The target is a PrtN family protein from Pseudomonadaceae, possibly a single domain of it; PrtN is known as an activator of pyocin genes. The binder is an antibody Fv, made of a VH and a VL chain, and each chain is numbered straight through from its first residue.

Target sequence: MNTLFLLMAQYHGQTIVSLSRVCADYFTHLTPANLRTKVSSGEIDLLIVSMELNEKTARGVHLSDLADYIDRQLSPAI

The site has two halves. VH faces a helix rich in acids (the target's D65, D68 and D71, with R72 beside them), plus L4, H62 and the loop at D45 to L47. VL faces the target's R36 and S40, the strand residues V49 and S50, and R59. So the surface mixes negative charge, positive charge, small polar groups and a few greasy patches.

Starting design, VH then VL: VH: QVQLQQSGAELMNPGASVKISCKSTGYSINDHRLEWVKQRPGHGLEWMGEIFARYDYTNHNEKFKGKAIFTADASSNTAYMELSSLTSEDSAVYYCARYNRRIQVLFGYWGQGTLVTVSA VL: DVLMTQTPLSLPVSLGDQASISCRSSQTLDDDGVPIRLEWYLQKPGQSPKLLIYKLSNRASGVPDRVSGSGSGTDFTLKISRVEAEDLGVYYCFQAHNYSFTFGGGTKLEIK

The predicted pose of the binder on its target:
Amino acid sequence: MNTLFLLMAQYHGQTIVSLSRVCADYFTHLTPANLRTKVSSGEIDLLIVSMELNEKTARGVHLSDLADYIDRQLSPAI
Amino acid sequence: QVQLQQSGAELMNPGASVKISCKSTGYSINDHRLEWVKQRPGHGLEWMGEIFARYDYTNHNEKFKGKAIFTADASSNTAYMELSSLTSEDSAVYYCARYNRRIQVLFGYWGQGTLVTVSA
Amino acid sequence: DVLMTQTPLSLPVSLGDQASISCRSSQTLDDDGVPIRLEWYLQKPGQSPKLLIYKLSNRASGVPDRVSGSGSGTDFTLKISRVEAEDLGVYYCFQAHNYSFTFGGGTKLEIK
């Protein structure tokens, strides 16, 4: 199963998705501010990058990084 | 220990193609993004693009779309970059580099570089 | 694309001097609760580049305390408080703030 392809289907073919939307979908116990803090501290190892949304700058997560994060959470080390 | 071992120097004619290998040891190439970097004398370093083999994902610096193709062979734990339609502007040292997830750095581990020389 | 402009192109120094290298971005890399993805690399002759500083001011493993990074907005600085022979080479800044990622043009630190 290719988690990136599933995420791209969920997000309509986009490869970078806004931080607030990722937070709402995959970090339902956090606010976007809490997510930013946990990323800054390294507790959540996601790469947050600048993105353009409707001609405005926003913060986003590349779906390949999110896919990797999800798969590492679901695949315990043996 | 993580190591990236690149193929040897290449002397090429204009218009030809060349394929550079980057063999990884100490980890699986399916588990980390791999970056490609060009260094032309007097022009510094340029990010060319990346491959995440597990996801069949590649991303290019727009400048190198159509010039470079990134592939990987998980069975040999080796990534490749192919350069096409070579010109003298392609004469450079090319590096592969691996993402360091812990500190979120694209170029956490570097290959030794591969010199490509395109004759005039 | 974010352009990264380094100055000076060449920085001749005596051993023991302080060295300061500037990197300027064409747009702000300011943090709104996200670490600034600015890095510094050193490349010695015949070697691959090596990471010195990541996320603006964090030293990579094995990098001595005399090497430091700082800055904000569009202006970033690498400082070496007492230059040693092992510090000689070409320094590059790098931004991972947005795609496509870009390097500065390089600054050669050399003994006069």
């Amino acid at each position: 199963m290719n988690t990136l392809f599933l995420l791209m289907a969920q997000y309509h073919g986009q490869t970078i998705v806004s931080l607030s939307r990722v937070c709402a979908d995959y970090f339902t116990h956090l606010t976007p501010a809490n997510l930013r803090t946990k990323v800054s501290s390294g507790e959540i190892d996601l790469l947050i990058v600048s993105m353009e949304l409707n001609e405005k700058t926003a913060r986003g997560v590349h779906l390949s990084d999110l896919a990797d994060y999800i798969d590492r959470q679901l695949s315990p080390a043996i | 220990q993580v190591q990236l071992q690149q193929s040897g120097a290449e002397l090429m004619n204009p218009g030809a193609s060349v394929k550079i290998s980057c063999k990884s040891t100490g980890y699986s190439i399916n588990d980390h993004r791999l970056e490609w970097v060009k260094q032309r004398p007097g022009h510094g370093l340029e990010w060319m693009g990346e491959i995440f083999a597990r996801y069949d994902y590649t991303n290019h610096n727009e400048k190198f779309k159509g010039k470079a193709i990134f592939t990987a062979d998980a069975s040999s734990n080796t990534a490749y970059m192919e350069l096409s339609s070579l010109t003298s502007e392609d004469s450079a040292v090319y590096y592969c580099a691996r993402y360091n997830r812990r500190i979120q750095v694209l170029f956490g581990y570097w290959g030794q570089g591969t010199l490509v020389t395109v004759s005039a | 694309d974010v352009l990264m402009t380094q100055t000076p192109l060449s920085l001749p120094v005596s051993l023991g001097d302080q060295a300061s290298i500037s990197c300027r971005s064409s747009q702000t890399l300011d943090d709104d609760g996200v670490p600034i993805r600015l890095e510094w690399y050193l490349q010695k002759p015949g070697q691959s580049p090596k990471l010195l500083i990541y996320k603006l001011s964090n030293r990579a493993s094995g990098v001595p305390d005399r090497v430091s990074g700082s800055g904000s907005g569009t202006d970033f600085t690498l400082k070496i408080s007492r230059v040693e022979a092992e510090d000689l080479g070409v320094y590059y800044c790098f931004q991972a703030h947005n795609y496509s990622f870009t390097f500065g043009g390089g600054t050669k630190l050399e003994i006069k």

Every structure here is modelled, and every gain, loss or neutral effect is a computational estimate, not a measurement. Each round changes the best design so far, and a substitution is kept only if the variant is predicted to bind better.

Y57 sits in CDR-H2 of VH. Its ring packs on the target's L4, H62 and S64, and it hydrogen-bonds to H62. The substitution is Y57L. True or false: compared with the best design so far, Y57L changes binding to the target very little.

Prediction: False; binding is expected to deteriorate greatly, so Y57 stays. The model no longer places leucine against the target with any confidence, so there are no new contacts to read. A likely reason is that leucine is greasy but has neither the aromatic ring nor the hydroxyl of tyrosine, and so cannot hydrogen-bond to H62.

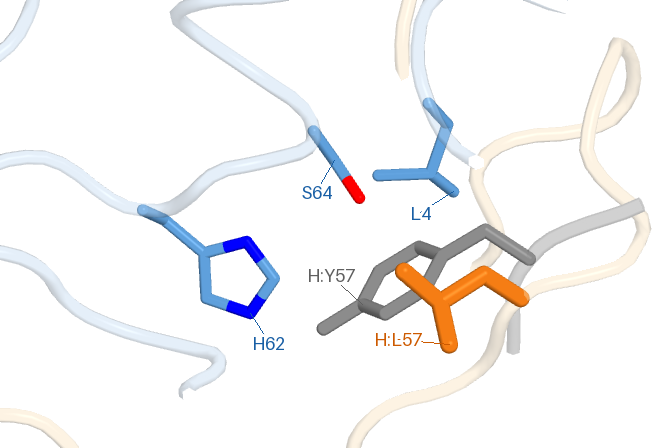
VH Y57L, with the target's L4, H62 and S64; the old side chain is gray, the new one orange and the target's residues blue. These views use one predicted model apiece and draw its polar contacts as dashes; a bond that most other predictions lack is treated as absent in the text.

Two more CDR-H2 residues of VH change together: F52N+R54S. F52 packs on the target's D68, while R54 only grazes N2 and D71. Can you tell me, please, whether binding to the target gets worse or better with the F52N+R54S variant?

Prediction: Much worse, most likely, and neither substitution is kept. Again the model gives no trustworthy placement for the new side chains. The pair swaps a large ring and a positive charge for two small, neutral side chains, which probably offer this acidic surface less. Which of the two does the harm cannot be told from this variant.

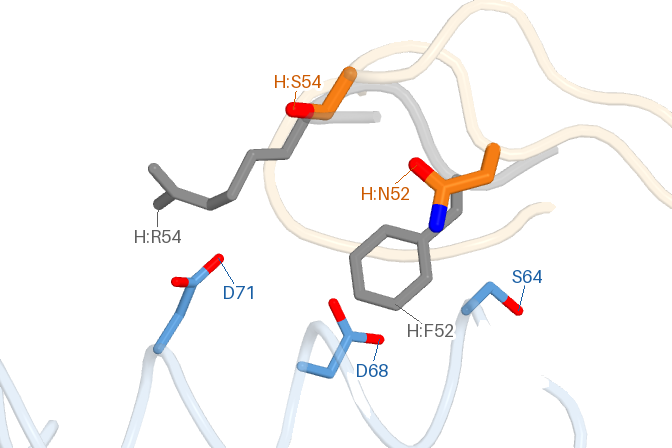
VH F52N+R54S, with the target's S64, D68 and D71.

P35 lies in CDR-L1 of VL and packs on the target's S40. The substitution is P35D. Rank P35D against the best design so far: which is predicted to bind the target more strongly?

Prediction: The variant appears stronger, so D35 is carried forward. D35 still packs on S40 and now hydrogen-bonds to it. Nearby, VL H97 gains a hydrogen bond to the target's R59, while VL D32 loses its salt bridge with that residue. The new bond to S40 is an obvious candidate for the gain, but this round alone cannot say whether aspartate's arrival or proline's departure matters.

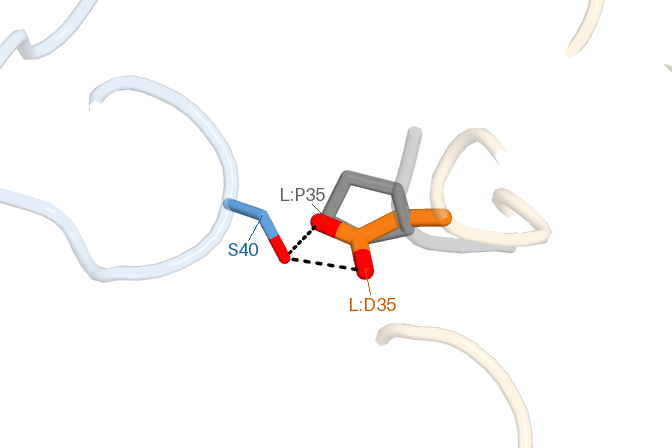
VL P35D, with the target's S40.

H97 is in CDR-L3 of VL. It pairs backbone to backbone with the target's S50, packs on it, and hydrogen-bonds to R59. The substitution is H97Y. True or false: compared with the best design so far, H97Y changes binding to the target very little.

Prediction: True, so H97 stays for now. Y97 keeps the backbone pairing and the packing on S50, and its backbone makes a further hydrogen bond there, but the bond to R59 is gone. Since much of this contact runs through the backbone, the side chain may matter less.

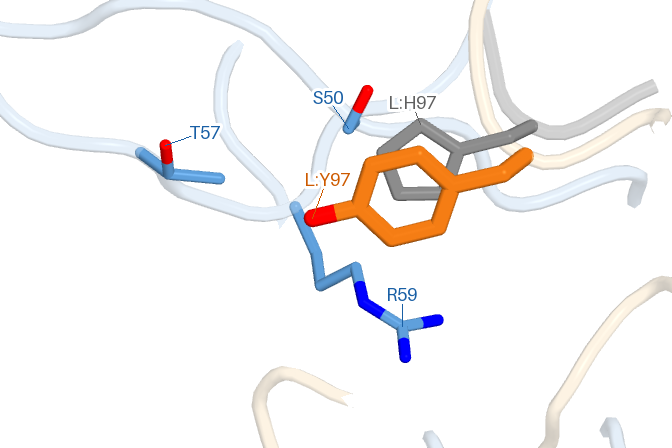
VL H97Y, with the target's S50, T57 and R59.

Back in CDR-H2 of VH, F52 still packs on the target's D68. The substitution this time is F52R. Can you tell me, please, whether binding to the target gets worse or better with the F52R variant?

Prediction: Better, most likely, and R52 joins the best design so far. R52 forms a salt bridge with the target's D65, hydrogen-bonds to both the side chain and the backbone of S64, and packs on both residues. VH Y57 also reaches M8, and VL Y99 hydrogen-bonds to D65, though VL H97 loses its bond to R59. The likely reason is charge: a positive side chain suits an acidic patch better than a neutral ring does.

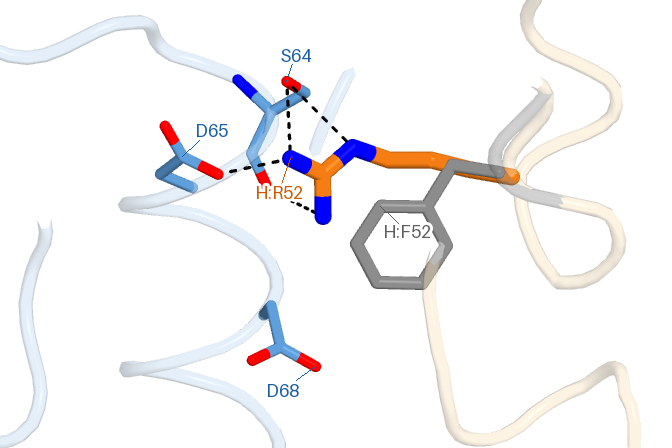
VH F52R, with the target's S64, D65 and D68.

K55 is in CDR-L2 of VL, only brushing the target's V39 and S40. The substitution is K55T. Rank K55T against the best design so far: which is predicted to bind the target more strongly?

Prediction: Neither; they look equivalent, and K55 stays. T55 makes no lasting contact. Elsewhere in VL, D32 gains a salt bridge with the target's R36, while D35 and N98 lose packing on S40 and S50. A side chain that touched so little probably had little to lose.

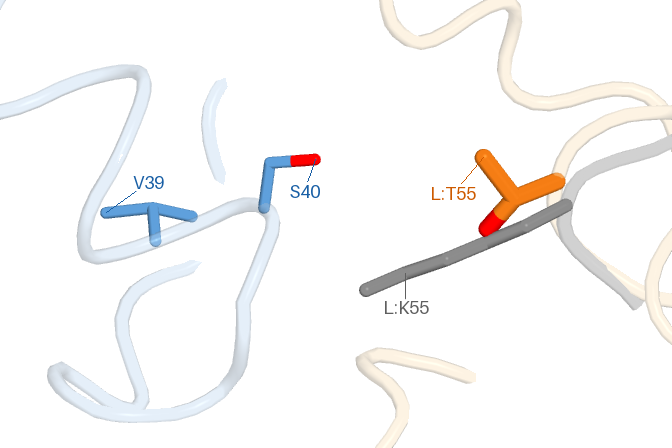
VL K55T, with the target's V39 and S40.

D35 in CDR-L1 of VL hydrogen-bonds to the target's S40 and packs on it. The substitution is D35T. True or false: compared with the best design so far, D35T changes binding to the target very little.

Prediction: True, so D35 stays. T35 keeps the hydrogen bond to S40 but not the packing. This suggests that a negative charge is not essential here.

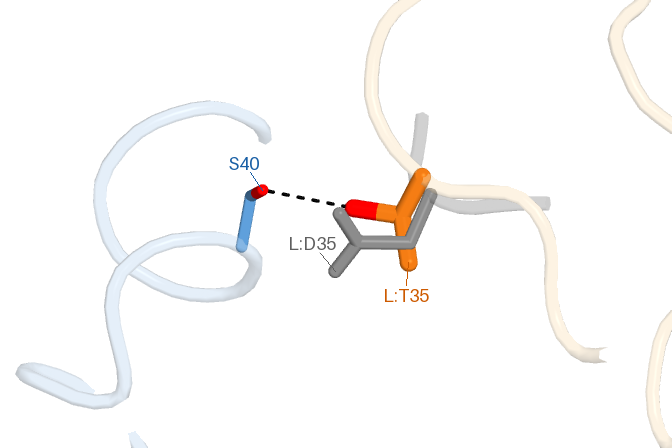
VL D35T, with the target's S40.

Next to it, V34 of VL packs on the target's R36 and R59. The substitution is V34Q. Can you tell me, please, whether binding to the target gets worse or better with the V34Q variant?

Prediction: Most likely neither, and V34 stays. Q34 hydrogen-bonds to R36, and VL D30 and D32 pick up salt bridges with the target's arginines. Against that, D35 loses its hydrogen bond to S40, and H97 and N98 lose packing on S50. The gains and losses may simply offset one another.

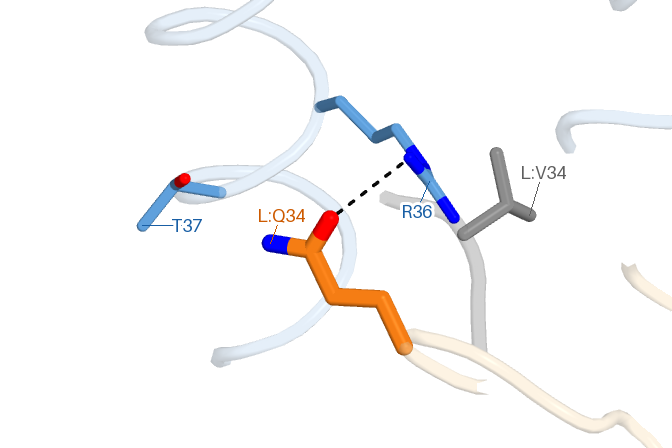
VL V34Q, the old binder laid onto the new pose, with the target's R36 and T37.

D35 of VL, with its hydrogen bond to the target's S40, is tested again. The substitution is D35A. Rank D35A against the best design so far: which is predicted to bind the target more strongly?

Prediction: Neither; they look equivalent, and D35 stays. A35 packs on S40 and hydrogen-bonds to it through its backbone. VL D32 gains a salt bridge with R36, while VL R37 loses its packing on L47. Alanine has no polar side chain, yet it keeps pace, so aspartate's own bond to S40 is probably not what made P35D an improvement. Losing proline is the simpler reading.

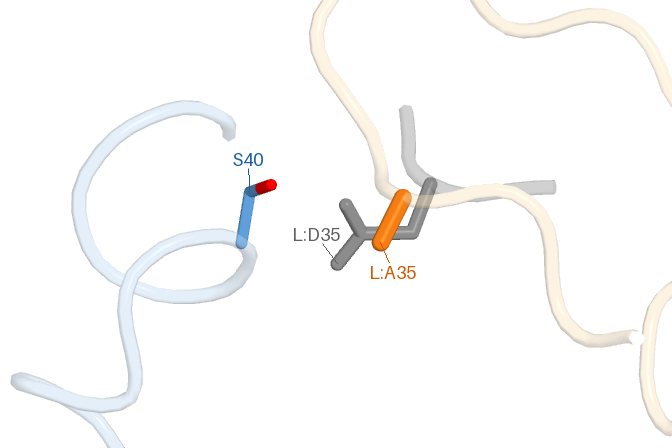
VL D35A, with the target's S40.

R52 of VH holds the target's D65 by a salt bridge and hydrogen-bonds to S64. The substitution is R52L. True or false: compared with the best design so far, R52L changes binding to the target very little.

Prediction: False; binding is expected to deteriorate, so R52 stays. L52 packs on S64 and does nothing else, and VL Y99 loses its hydrogen bond to D65. Leucine has no charge to offer an acid, which fits the gain seen when arginine came in.

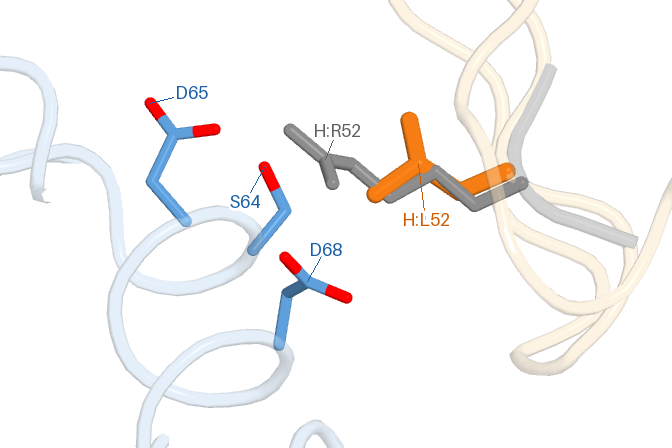
VH R52L, with the target's S64, D65 and D68.

R101, in CDR-H3 of VH, forms a salt bridge with the target's D68 and packs on D45 and R72, although its charge lies uncomfortably near that of R72. The substitution is R101K. Can you tell me, please, whether binding to the target gets worse or better with the R101K variant?

Prediction: Worse, most likely, and R101 stays. K101 packs on R72 and remains close to its like charge, but the salt bridge with D68 and the packing on D45 are gone. VH Y57 also loses its touch on M8. Lysine is just as positive, so charge alone seems not to be enough; the lost partner is the likelier cause.

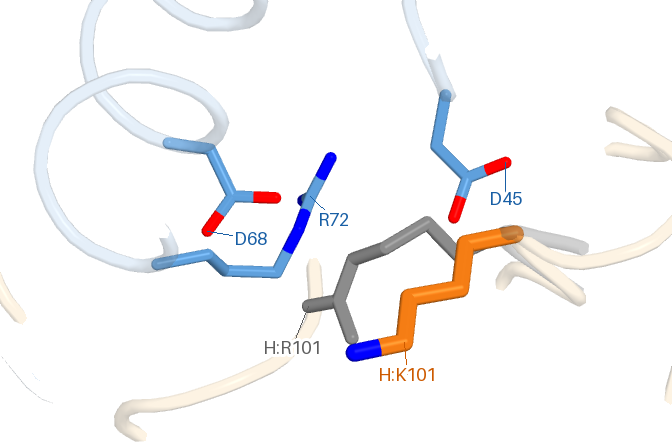
VH R101K, with the target's D45, D68 and R72.

Two substitutions come together, one in each chain: VH Q104L+VL H97Y. Q104, in CDR-H3, now only skims the target's loop around D45 to L47. H97 pairs with S50 through its backbone and packs on it. Rank VH Q104L+VL H97Y against the best design so far: which is predicted to bind the target more strongly?

Prediction: The variant appears stronger, so both L104 and Y97 are carried forward. L104 packs on D45, L46 and L47; Y97 keeps its hold on S50 and adds a backbone hydrogen bond. In VL, D32 gains a salt bridge with R36, and V34 and K55 gain hydrogen bonds to S40, while D35 loses its own, and R37 and N98 lose packing. A greasy side chain beside two leucines is a sensible source of the gain. H97Y alone was neutral in an earlier background, which points the same way, but Q104L was never tried by itself.

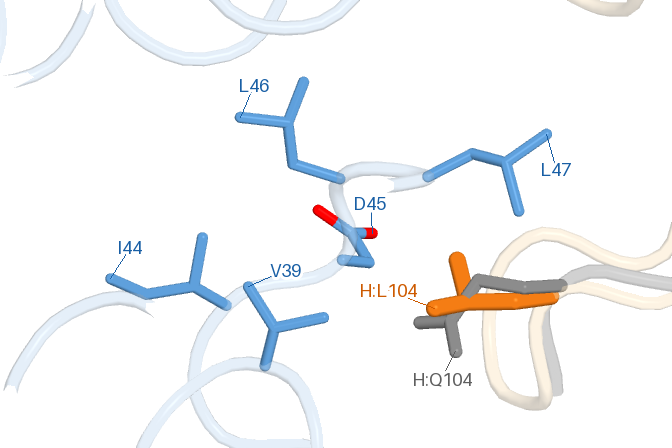
VH Q104L, with the target's V39, I44, D45, L46 and L47.

N30, in CDR-H1 of VH, has no lasting contact with the target. The substitution is N30S. True or false: compared with the best design so far, N30S changes binding to the target very little.

Prediction: True, so N30 stays. S30 makes no lasting contact either, and one small polar residue has replaced another away from the interface.

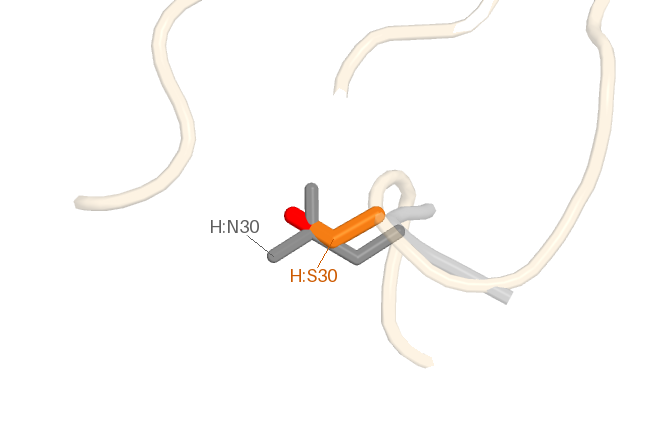
VH N30S, with no target residue close enough to be drawn.

Two CDR-H3 residues of VH change together: N100H+G108A. Neither N100 nor G108 has a steady contact with the target. Can you tell me, please, whether binding to the target gets worse or better with the N100H+G108A variant?

Prediction: Most likely neither, and both original residues stay. The new side chains make no steady contact. VH R102 gains a salt bridge with the target's D45, while VL N98 loses its hydrogen bond to S50; these shifts may cancel out.

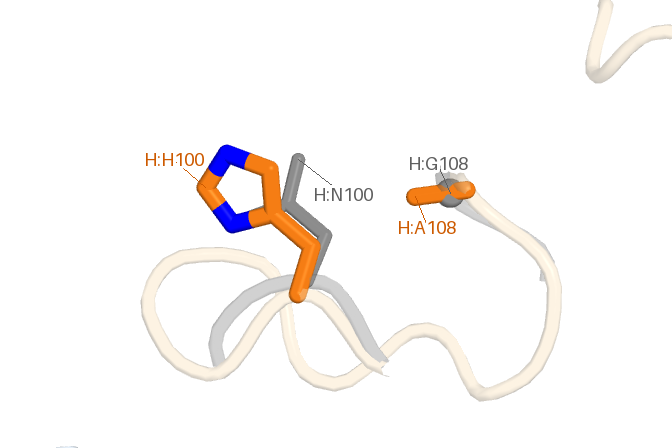
VH N100H+G108A, with no target residue close enough to be drawn.

N98, in CDR-L3 of VL, hydrogen-bonds to the target's S50. The substitution is N98S. Rank N98S against the best design so far: which is predicted to bind the target more strongly?

Prediction: Neither; they look equivalent, and N98 stays. S98 hardly meets S50 and the hydrogen bond is lost, so that bond probably contributes little.

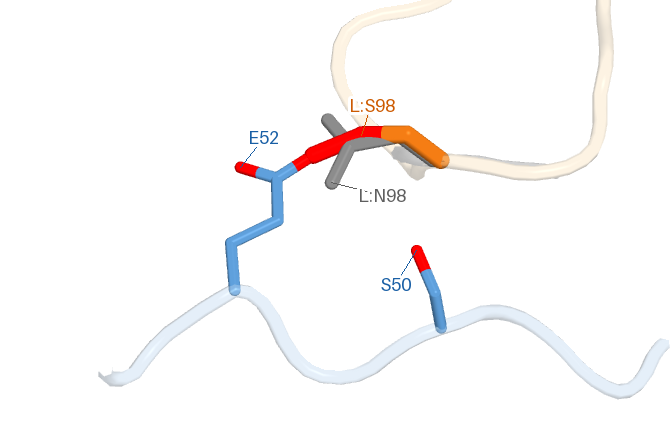
VL N98S, with the target's S50 and E52.

The overall best is therefore the design carrying F52R and Q104L in VH with P35D and H97Y in VL. It is predicted to bind far more strongly than the starting design.

Final design, VH then VL: VH: QVQLQQSGAELMNPGASVKISCKSTGYSINDHRLEWVKQRPGHGLEWMGEIRARYDYTNHNEKFKGKAIFTADASSNTAYMELSSLTSEDSAVYYCARYNRRILVLFGYWGQGTLVTVSA VL: DVLMTQTPLSLPVSLGDQASISCRSSQTLDDDGVDIRLEWYLQKPGQSPKLLIYKLSNRASGVPDRVSGSGSGTDFTLKISRVEAEDLGVYYCFQAYNYSFTFGGGTKLEIK

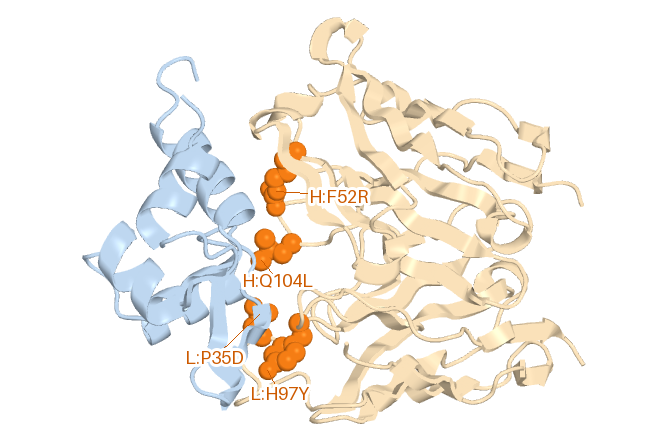
The whole final complex, target pale blue and binder pale orange, with the side chains that differ from the start as orange spheres.

What does this target want from a binder? The predictions favor arginine at VH 52 and VH 101, where it meets the acids D65 and D68; leucine fails at the first and lysine falls short at the second. They favor keeping tyrosine at VH 57, where leucine is heavily penalized. VH Y55 touches much of the same helix and looks important, but it was never tested. A greasy residue at VH 104 probably suits the loop at L46 and L47, though its gain came alongside H97Y.

In VL, position 35 is best kept free of proline: aspartate, threonine and alanine all look equally good beside S40. Position 97 accepts histidine or tyrosine, at least in the background where the two were compared directly. VL 34, 55 and 98 tolerate the changes tried, as do VH 30 and the pair at VH 100 and 108, so they offer little leverage. What to avoid is trading the charged or aromatic side chains that face the acidic helix for small or purely greasy ones, with the caution that F52N and R54S were never separated.